The target is an extradiol dioxygenase from Actinomycetota, possibly one domain of it.

Target sequence: MPLGHIGVNVSDLGVSYKYYSDLMDCLGYEIFLTADDQFAIKPAGNKIGTYIFFYPSEKGYEPESAGLQHMAFMLPDRDKVEEAVTIANELGSEIVHLPREWPEYPPPYYAAFWRDPDGIMLEAVCHK

Starting binder, the first reference: MIKISKEDLLELKELLERAVPGRPRRLRRVLRRQVEKAIAAGSISKQSLELFQYLIEKFSKDDPDVQRRAEKLFKKVQ

Folding the sequences together gives this model.
Amino acid sequence: MPLGHIGVNVSDLGVSYKYYSDLMDCLGYEIFLTADDQFAIKPAGNKIGTYIFFYPSEKGYEPESAGLQHMAFMLPDRDKVEEAVTIANELGSEIVHLPREWPEYPPPYYAAFWRDPDGIMLEAVCHK
Amino acid sequence: MIKISKEDLLELKELLERAVPGRPRRLRRVLRRQVEKAIAAGSISKQSLELFQYLIEKFSKDDPDVQRRAEKLFKKVQ
């Protein structure tokens, strides 16, 4: 059974809502909850997987501090990894790593990494 | 942001358009949209330029003309 869900604090709920609304389809996710004080995304098409809830917070996220280092989204092929990082670039994301193979991990491992508006690192990965 | 001539941005667009046939439609549309925005602005971020260079070189490995023109373009603008 997968992890049920995670909660993620963001500094500006509206900014994050727009960002993830424009990004989530290419990651195989969809928005399923919208409220004044949160929004949430889940795997598209009633697939089993981890739900992600976003809440507003006045304290900022601190990259490279103890805590969540990154979140990875598994994608069905390498073109989808390239598509995801290209959309992230259009949304103004900082690209941390362009798509490439990662020989230090069990192959096949093709992945790209970028940051969301709060600096939270996101990964798109293909295991084929 | 890097200021870049319209001539060089048009070359970038042509190289992208020669590199992307056969790629998923959404990827092709998002790339076109981004390069057209750069043309309208007369500028492009260093990050976008690096992404486009990577994709052009990867997608056109079997096209020596695109490889040569891309090398020339990206050496000039960097």
């Amino acid at each position: 059974m997968p992890l049920g869900h995670i909660g993620v604090n963001v500094s500006d709920l509206g900014v994050s809502y727009k960002y993830y609304s424009d990004l989530m389809d290419c990651l195989g996710y969809e928005i399923f909850l919208t409220a004044d004080d949160q929004f949430a995304i889940k795997p598209a098409g009633n697939k089993i997987g981890t739900y992600i809830f976003f809440y507003p917070s006045e304290k900022g996220y601190e990259p490279e501090s103890a805590g969540l280092q990154h979140m990875a989204f598994m994608l069905p092929d390498r073109d989808k990894v390239e598509e995801a990082v290209t959309i992230a670039n259009e949304l103004g994301s900082e690209i941390v790593h362009l798509p490439r193979e990662w020989p230090e991990y069990p192959p096949p491992y093709y992945a790209a990494f970028w940051r969301d508006p709060d600096g939270i690192m996101l990964e798109a990965v293909c295991h084929k | 942001m890097i200021k870049i001539s319209k001539e060089d941005l048009l070359e970038l667009k042509e190289l992208l358009e020669r590199a992307v046939p056969g790629r998923p439609r959404r990827l092709r549309r998002v790339l076109r949209r981004q390069v057209e925005k750069a043309i309208a602005a007369g500028s492009i971020s260093k990050q976008s330029l690096e992404l486009f260079q990577y994709l052009i070189e990867k997608f056109s490995k079997d096209d020596p003309d695109v490889q040569r023109r891309a090398e020339k373009l990206f050496k000039k603008v960097q």

Every structure and every effect on binding described here was computed, not measured in the laboratory.

## Step 1: R23V

R23 sits in the binder's loop just before helix 2, where it forms a salt bridge with the target's D79. The swap puts valine there. It is computed to be strongly unfavorable, so the starting design remains the reference. V23 makes no lasting contact with the target, and the neighboring R26 no longer packs against the target's C26. Valine carries no charge, so the likely cost is the lost pairing with an acidic residue.

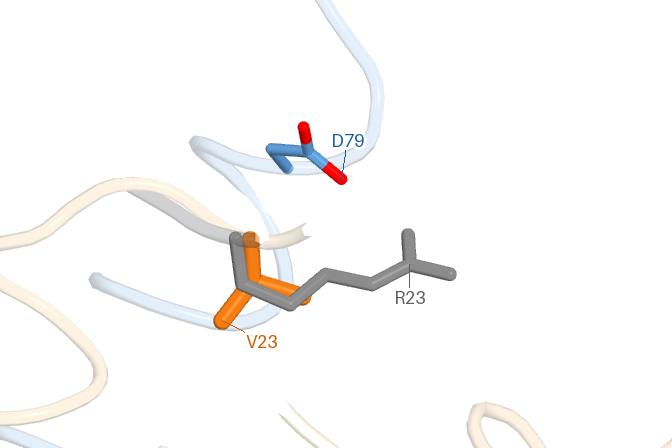
R23V, with the old side chain in gray, the new one in orange and the target's D79 in blue. Each close-up shows one of several predicted models, with close polar atoms joined by dashes; the discussion ignores those that don't recur across predictions.

## Step 2: Q47L

Q47, on the binder's helix 3, is a busy residue. Its side chain hydrogen-bonds to the target's N89 and to the backbone of S93 and I95, and it packs against E94 and I95. Leucine replaces it. Predicted binding is greatly reduced, and the reference stays. The model settles on no reliable placement for this variant, so its contacts can't be read. Leucine's side chain can't hydrogen-bond, which probably matters at a spot so rich in polar contacts.

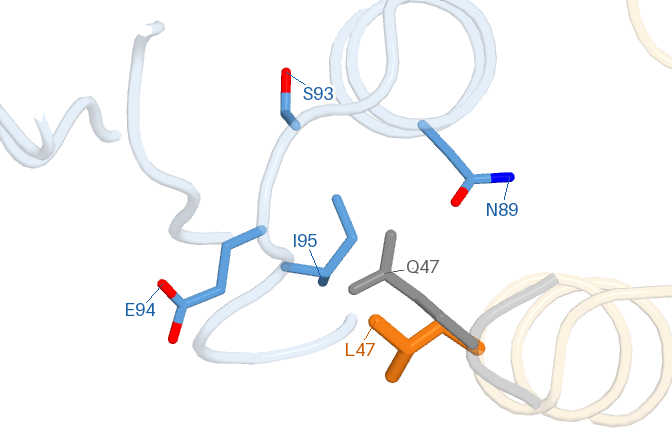
Q47L, with the target's N89, S93, E94 and I95.

## Step 3: L31A/Q34M

Two helix 2 residues change together. L31 packs against the target's T86, while Q34 hydrogen-bonds to N89 and to the backbone of T86 and packs against E90. The pair is predicted to bind more weakly, and the reference is kept. A31 has only a faint contact with T86, and M34 keeps the packing on E90 but neither hydrogen bond. The binder's L27 also loses its contact with T86. Lost bulk and lost polarity could each contribute, and this step can't separate them.

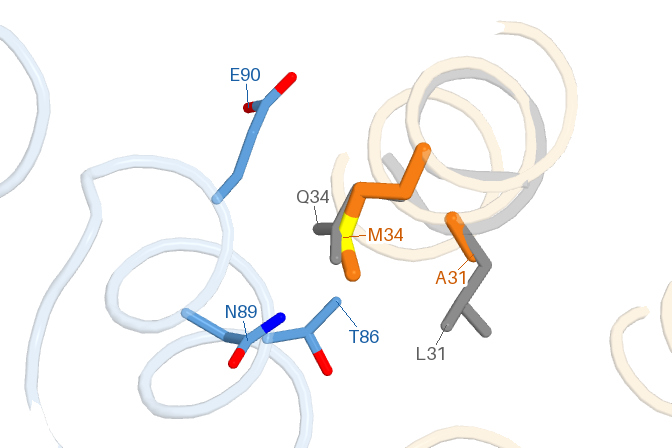
L31A and Q34M, with the target's T86, N89 and E90.

## Step 4: L51E

L51 lies on helix 3 and packs against the target's T86, N89 and L98. The swap introduces glutamate. This brings a large predicted loss, so the reference doesn't move. No dependable pose emerges, and the new contacts remain unknown. A plausible reason is that a charged side chain is a poor replacement for a greasy one beside L98.

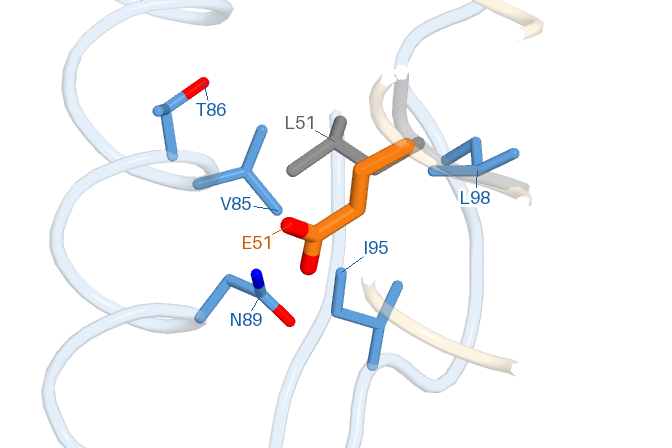
L51E laid onto the earlier design's pose, with the target's V85, T86, N89, I95 and L98.

## Step 5: L27F

L27, on helix 2, packs against the target's E82, E83 and T86. Phenylalanine keeps the position hydrophobic but makes it larger and aromatic. The modelled interaction gets weaker, and the reference carries on unchanged. F27 touches the same three residues, yet the binder's L55 loses its packing on E82. The extra size may disturb its surroundings, though the contacts alone don't settle the matter.

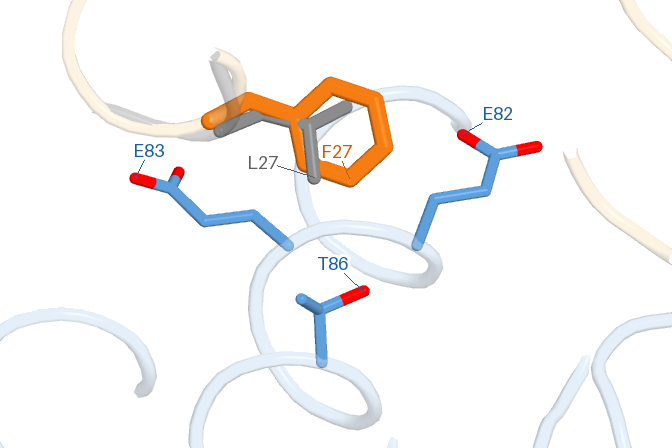
L27F, with the target's E82, E83 and T86.

## Step 6: P24S/F59Y

P24, in the loop before helix 2, packs against the target's D79. F59, on helix 3, packs against E82. Serine and tyrosine replace them. Together they are predicted to bind more tightly, and this double variant becomes the new reference. S24 hydrogen-bonds to D79, and Y59 adds a hydrogen bond to E82 while still packing on it. R23 loses its salt bridge with D79 in this model, but R26 is no longer close to the like-charged K80. Both swaps add a hydroxyl group facing acidic residues, which probably helps, although the gain can't be assigned to either one.

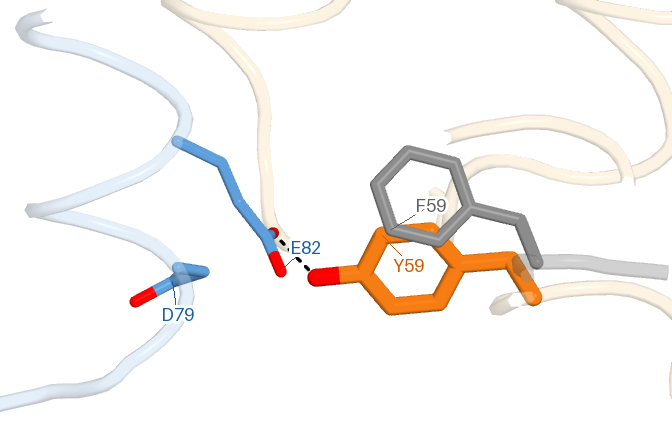
F59Y, with the target's D79 and E82.

## Step 7: Q47K/K58E

Both residues are on helix 3. Q47 holds its hydrogen bonds to N89 and to the backbone of S93 and I95, along with its packing on E94 and I95. K58 forms a salt bridge with the target's E82, packs on it, and hydrogen-bonds to Y110. The double swap is computed to be highly unfavorable, and the step 6 design stays the reference. K47 keeps only packing on I95, and E58 has little left with E82. Placing glutamate near glutamate likely brings repulsion, but the share of each swap is unknown.

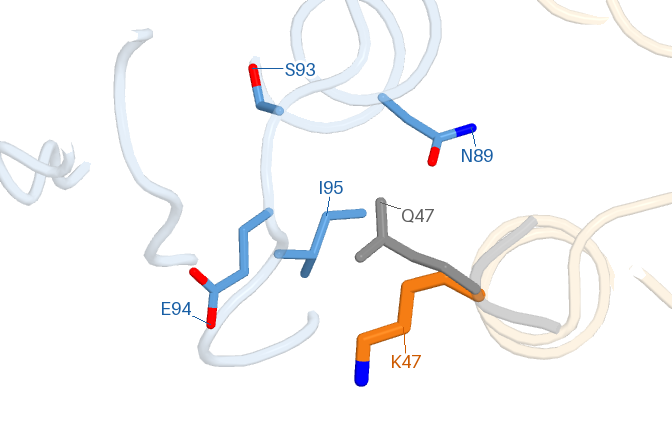
Q47K, with the target's N89, S93, E94 and I95.

## Step 8: Q34H

Here Q34 changes alone. In the reference it hydrogen-bonds to N89 and to the backbone of T86, and it packs on E90. Histidine takes its place. A large loss in binding is predicted, and the reference holds. H34 only grazes N89 and E90. New contacts appear elsewhere, a salt bridge from the binder's K37 to E90 and a hydrogen bond from Y59 to D79, but they evidently don't compensate in the model. Histidine is polar too, so the particular shape of glutamine seems to matter.

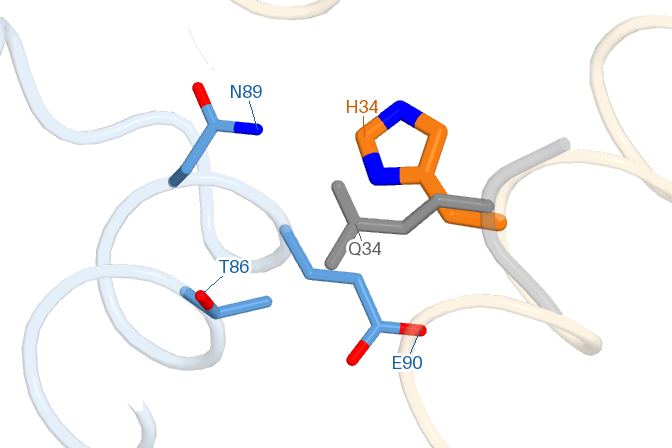
Q34H, with the target's T86, N89 and E90.

## Step 9: Q47N/L55Y

Q47 keeps its amide but becomes shorter as asparagine. On the same helix, L55, which packs on the target's E82, becomes tyrosine. Predicted binding is sharply reduced, so the reference is retained. N47 has only slight contact with N89, S93, E94 and I95. Y55 does well by its own contacts, packing on E82 and hydrogen-bonding to its backbone and to T86, while R26 loses its salt bridge with E83. The shorter reach of asparagine is a likely contributor, with the effect of L55Y unresolved.

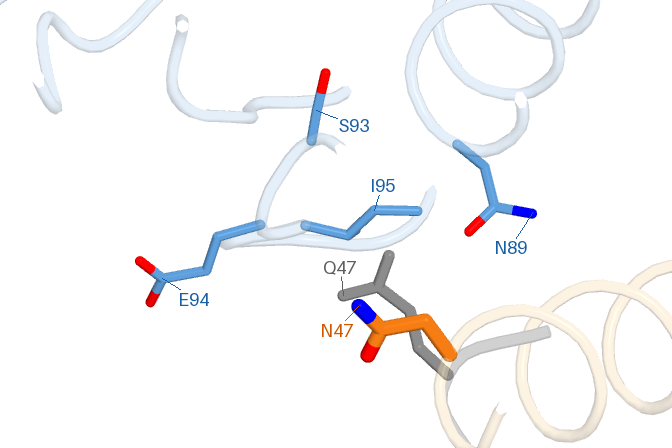
Q47N, with the target's N89, S93, E94 and I95.

## Step 10: S24L/R33Q

S24, in the loop, hydrogen-bonds to D79. R33, on helix 2, forms a salt bridge with the target's E90. Leucine and glutamine replace them. Predicted binding is essentially unchanged, and the reference stays in place. L24 packs on D79 without the hydrogen bond, and Q33 finds no stable partner. Apparently neither lost contact carries much weight in the model, unless one swap offsets the other.

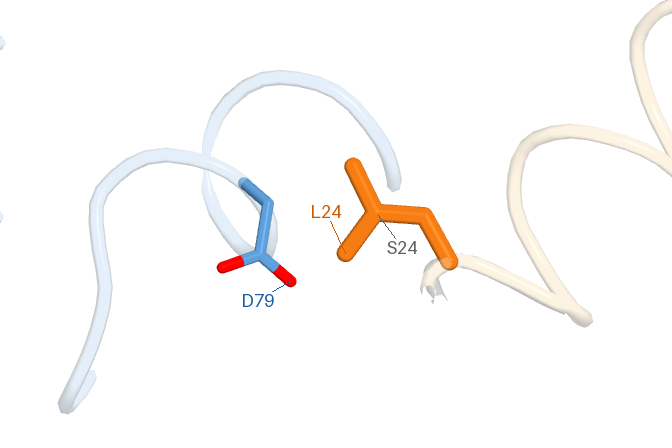
S24L, with the target's D79.

## Step 11: Y54H

Y54, on helix 3, hydrogen-bonds to the target's Y110 and to the backbone of P99, and packs on P99. Histidine replaces it. The swap is computed to be favorable, and the design carrying it becomes the reference. H54 hydrogen-bonds to E82 and packs on both E82 and P99. Y59 shifts its hydrogen bond from E82 to D79, while S24 loses its own to D79 and K58 loses its to Y110. The new polar contact with acidic E82 may explain the gain.

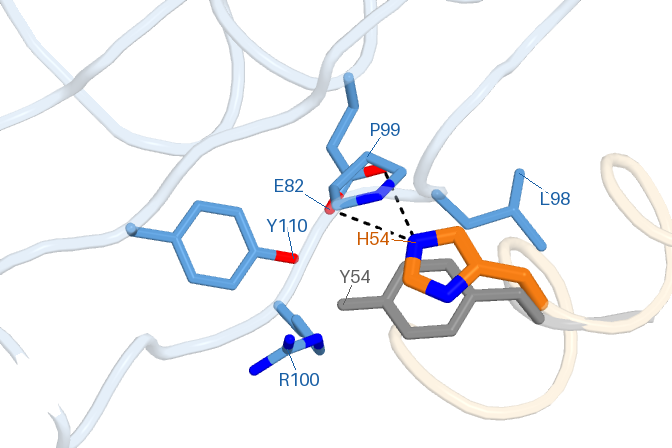
Y54H, with the target's E82, L98, P99, R100 and Y110.

## Step 12: V30A/Q34K

V30, on helix 2, packs against T86, I87 and E90. Q34, one turn along, has its usual hydrogen bonds to N89 and the T86 backbone. They become alanine and lysine. The modelled interaction is weaker, and the reference remains the step 11 design. A30 and K34 both make only marginal contact, even with E90 near the lysine. Lost bulk at 30 and lost hydrogen bonds at 34 are both plausible causes.

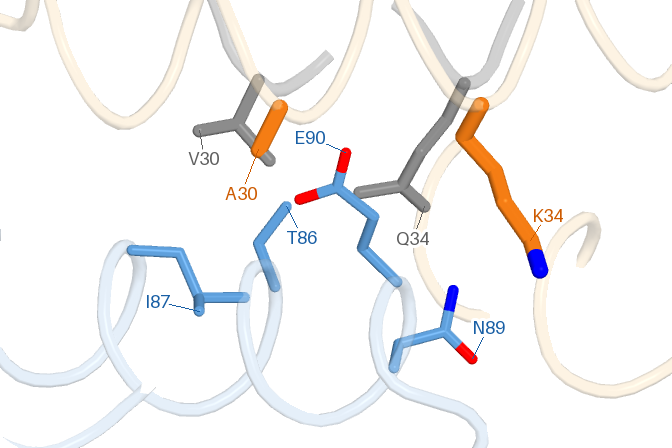
V30A and Q34K, with the target's T86, I87, N89 and E90.

## Step 13: L51A

L51 now packs against T86, N89, I95 and L98. Alanine is still nonpolar, only much smaller. There is a large predicted loss, and the reference stands. Again the model offers no trustworthy pose. Since alanine adds no charge, lost bulk is the likely problem.

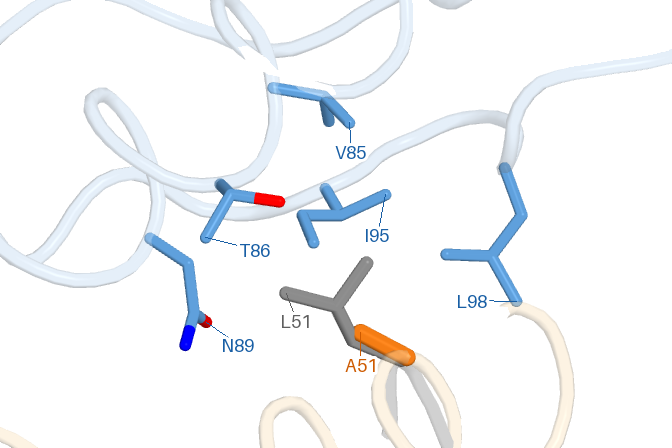
L51A laid onto the earlier design's pose, with the target's V85, T86, N89, I95 and L98.

## Step 14: L27S

L27 packs against E82 and T86 in the current reference. Serine is smaller and polar. It is predicted to bind more weakly, and the reference is unchanged. S27 touches only E83, R26 loses its salt bridge and packing there, and L51 loses T86. A small polar side chain probably can't fill leucine's place.

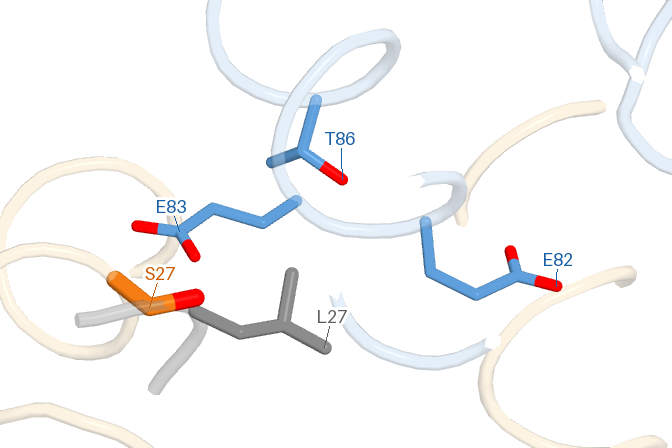
L27S, with the target's E82, E83 and T86.

## Step 15: R33G

R33 again has its salt bridge with E90, and glycine removes the side chain altogether. Predicted binding stays about the same, so the reference is kept. G33 has no steady contact, but K37 picks up a salt bridge with E90. That substitute charge may be why the loss goes unnoticed.

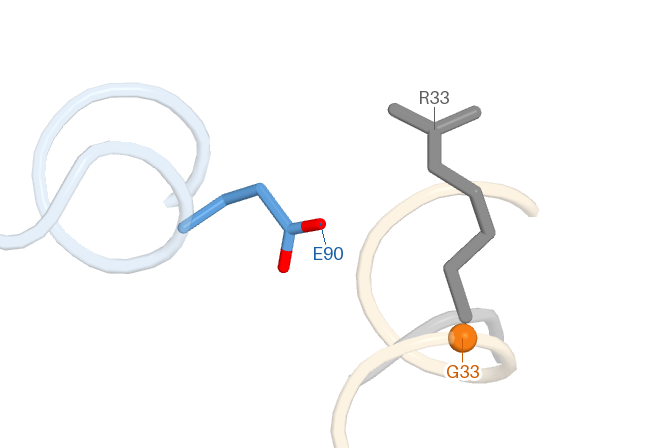
R33G, with the target's E90.

## Step 16: Q47W/H54A

Q47 has its hydrogen bonds to N89 and the S93 and I95 backbone. H54 hydrogen-bonds to E82 and packs on E82 and P99. Tryptophan and alanine replace them. The pair is computed to be very unfavorable, and the reference is not replaced. W47 packs only on I95, and A54 scarcely meets L98. R26 also loses its salt bridge with E83. Both swaps remove hydrogen bonds, so the blame can't be divided.

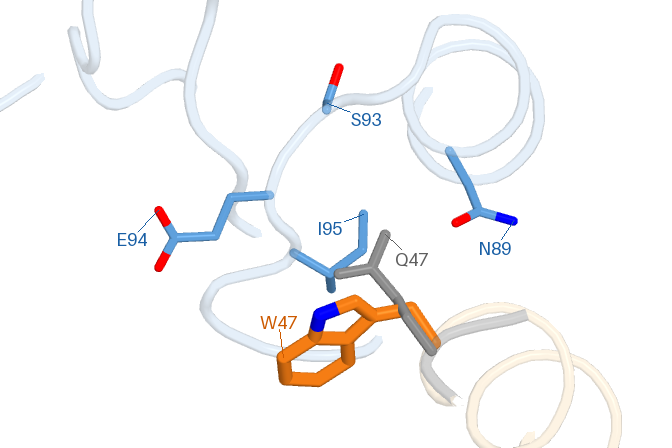
Q47W, with the target's N89, S93, E94 and I95.

## The final design

The overall best is the design from step 11, which is the start plus P24S/F59Y/Y54H: MIKISKEDLLELKELLERAVPGRSRRLRRVLRRQVEKAIAAGSISKQSLELFQHLIEKYSKDDPDVQRRAEKLFKKVQ

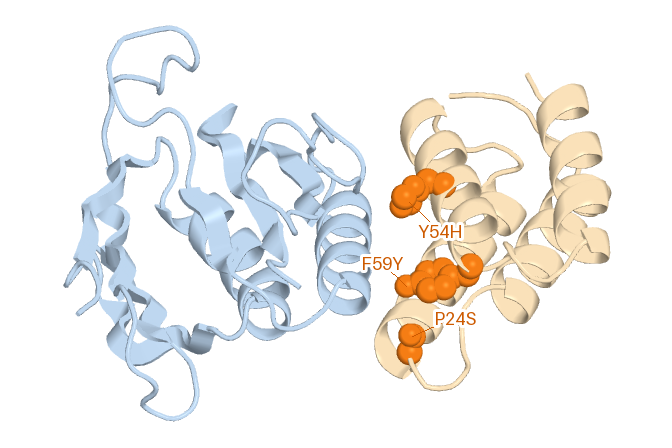
The whole final complex, with the target pale blue, the binder pale orange, and the side chains that differ from the start as orange spheres.

## What this target wants from a binder

The predictions favor a binder that meets an acidic helical surface with positive and hydrogen-bonding side chains, and fills the space between with leucines. R23 should stay basic opposite D79, since valine fared badly there. R26 and K58 pair with acidic residues too, but R26 was never changed and K58 only alongside Q47.

Glutamine looks best at 47 and 34. Leucine at 47 and histidine at 34 each failed alone in the model, and every other replacement there also lost, though always with a partner swap. At 51, leucine's size and greasiness both seem necessary; at 27, leucine is predicted to beat both a larger aromatic and a small polar residue. V30 and L31 probably want bulk, but neither was tested alone.

Near D79 and E82, the predictions favor histidine over tyrosine at 54, and tyrosine at 59 with serine at 24 as a pair. Position 33 appears free to vary. The main things to avoid are acidic side chains facing this surface, and trading the glutamines or the leucine at 51 for something merely similar.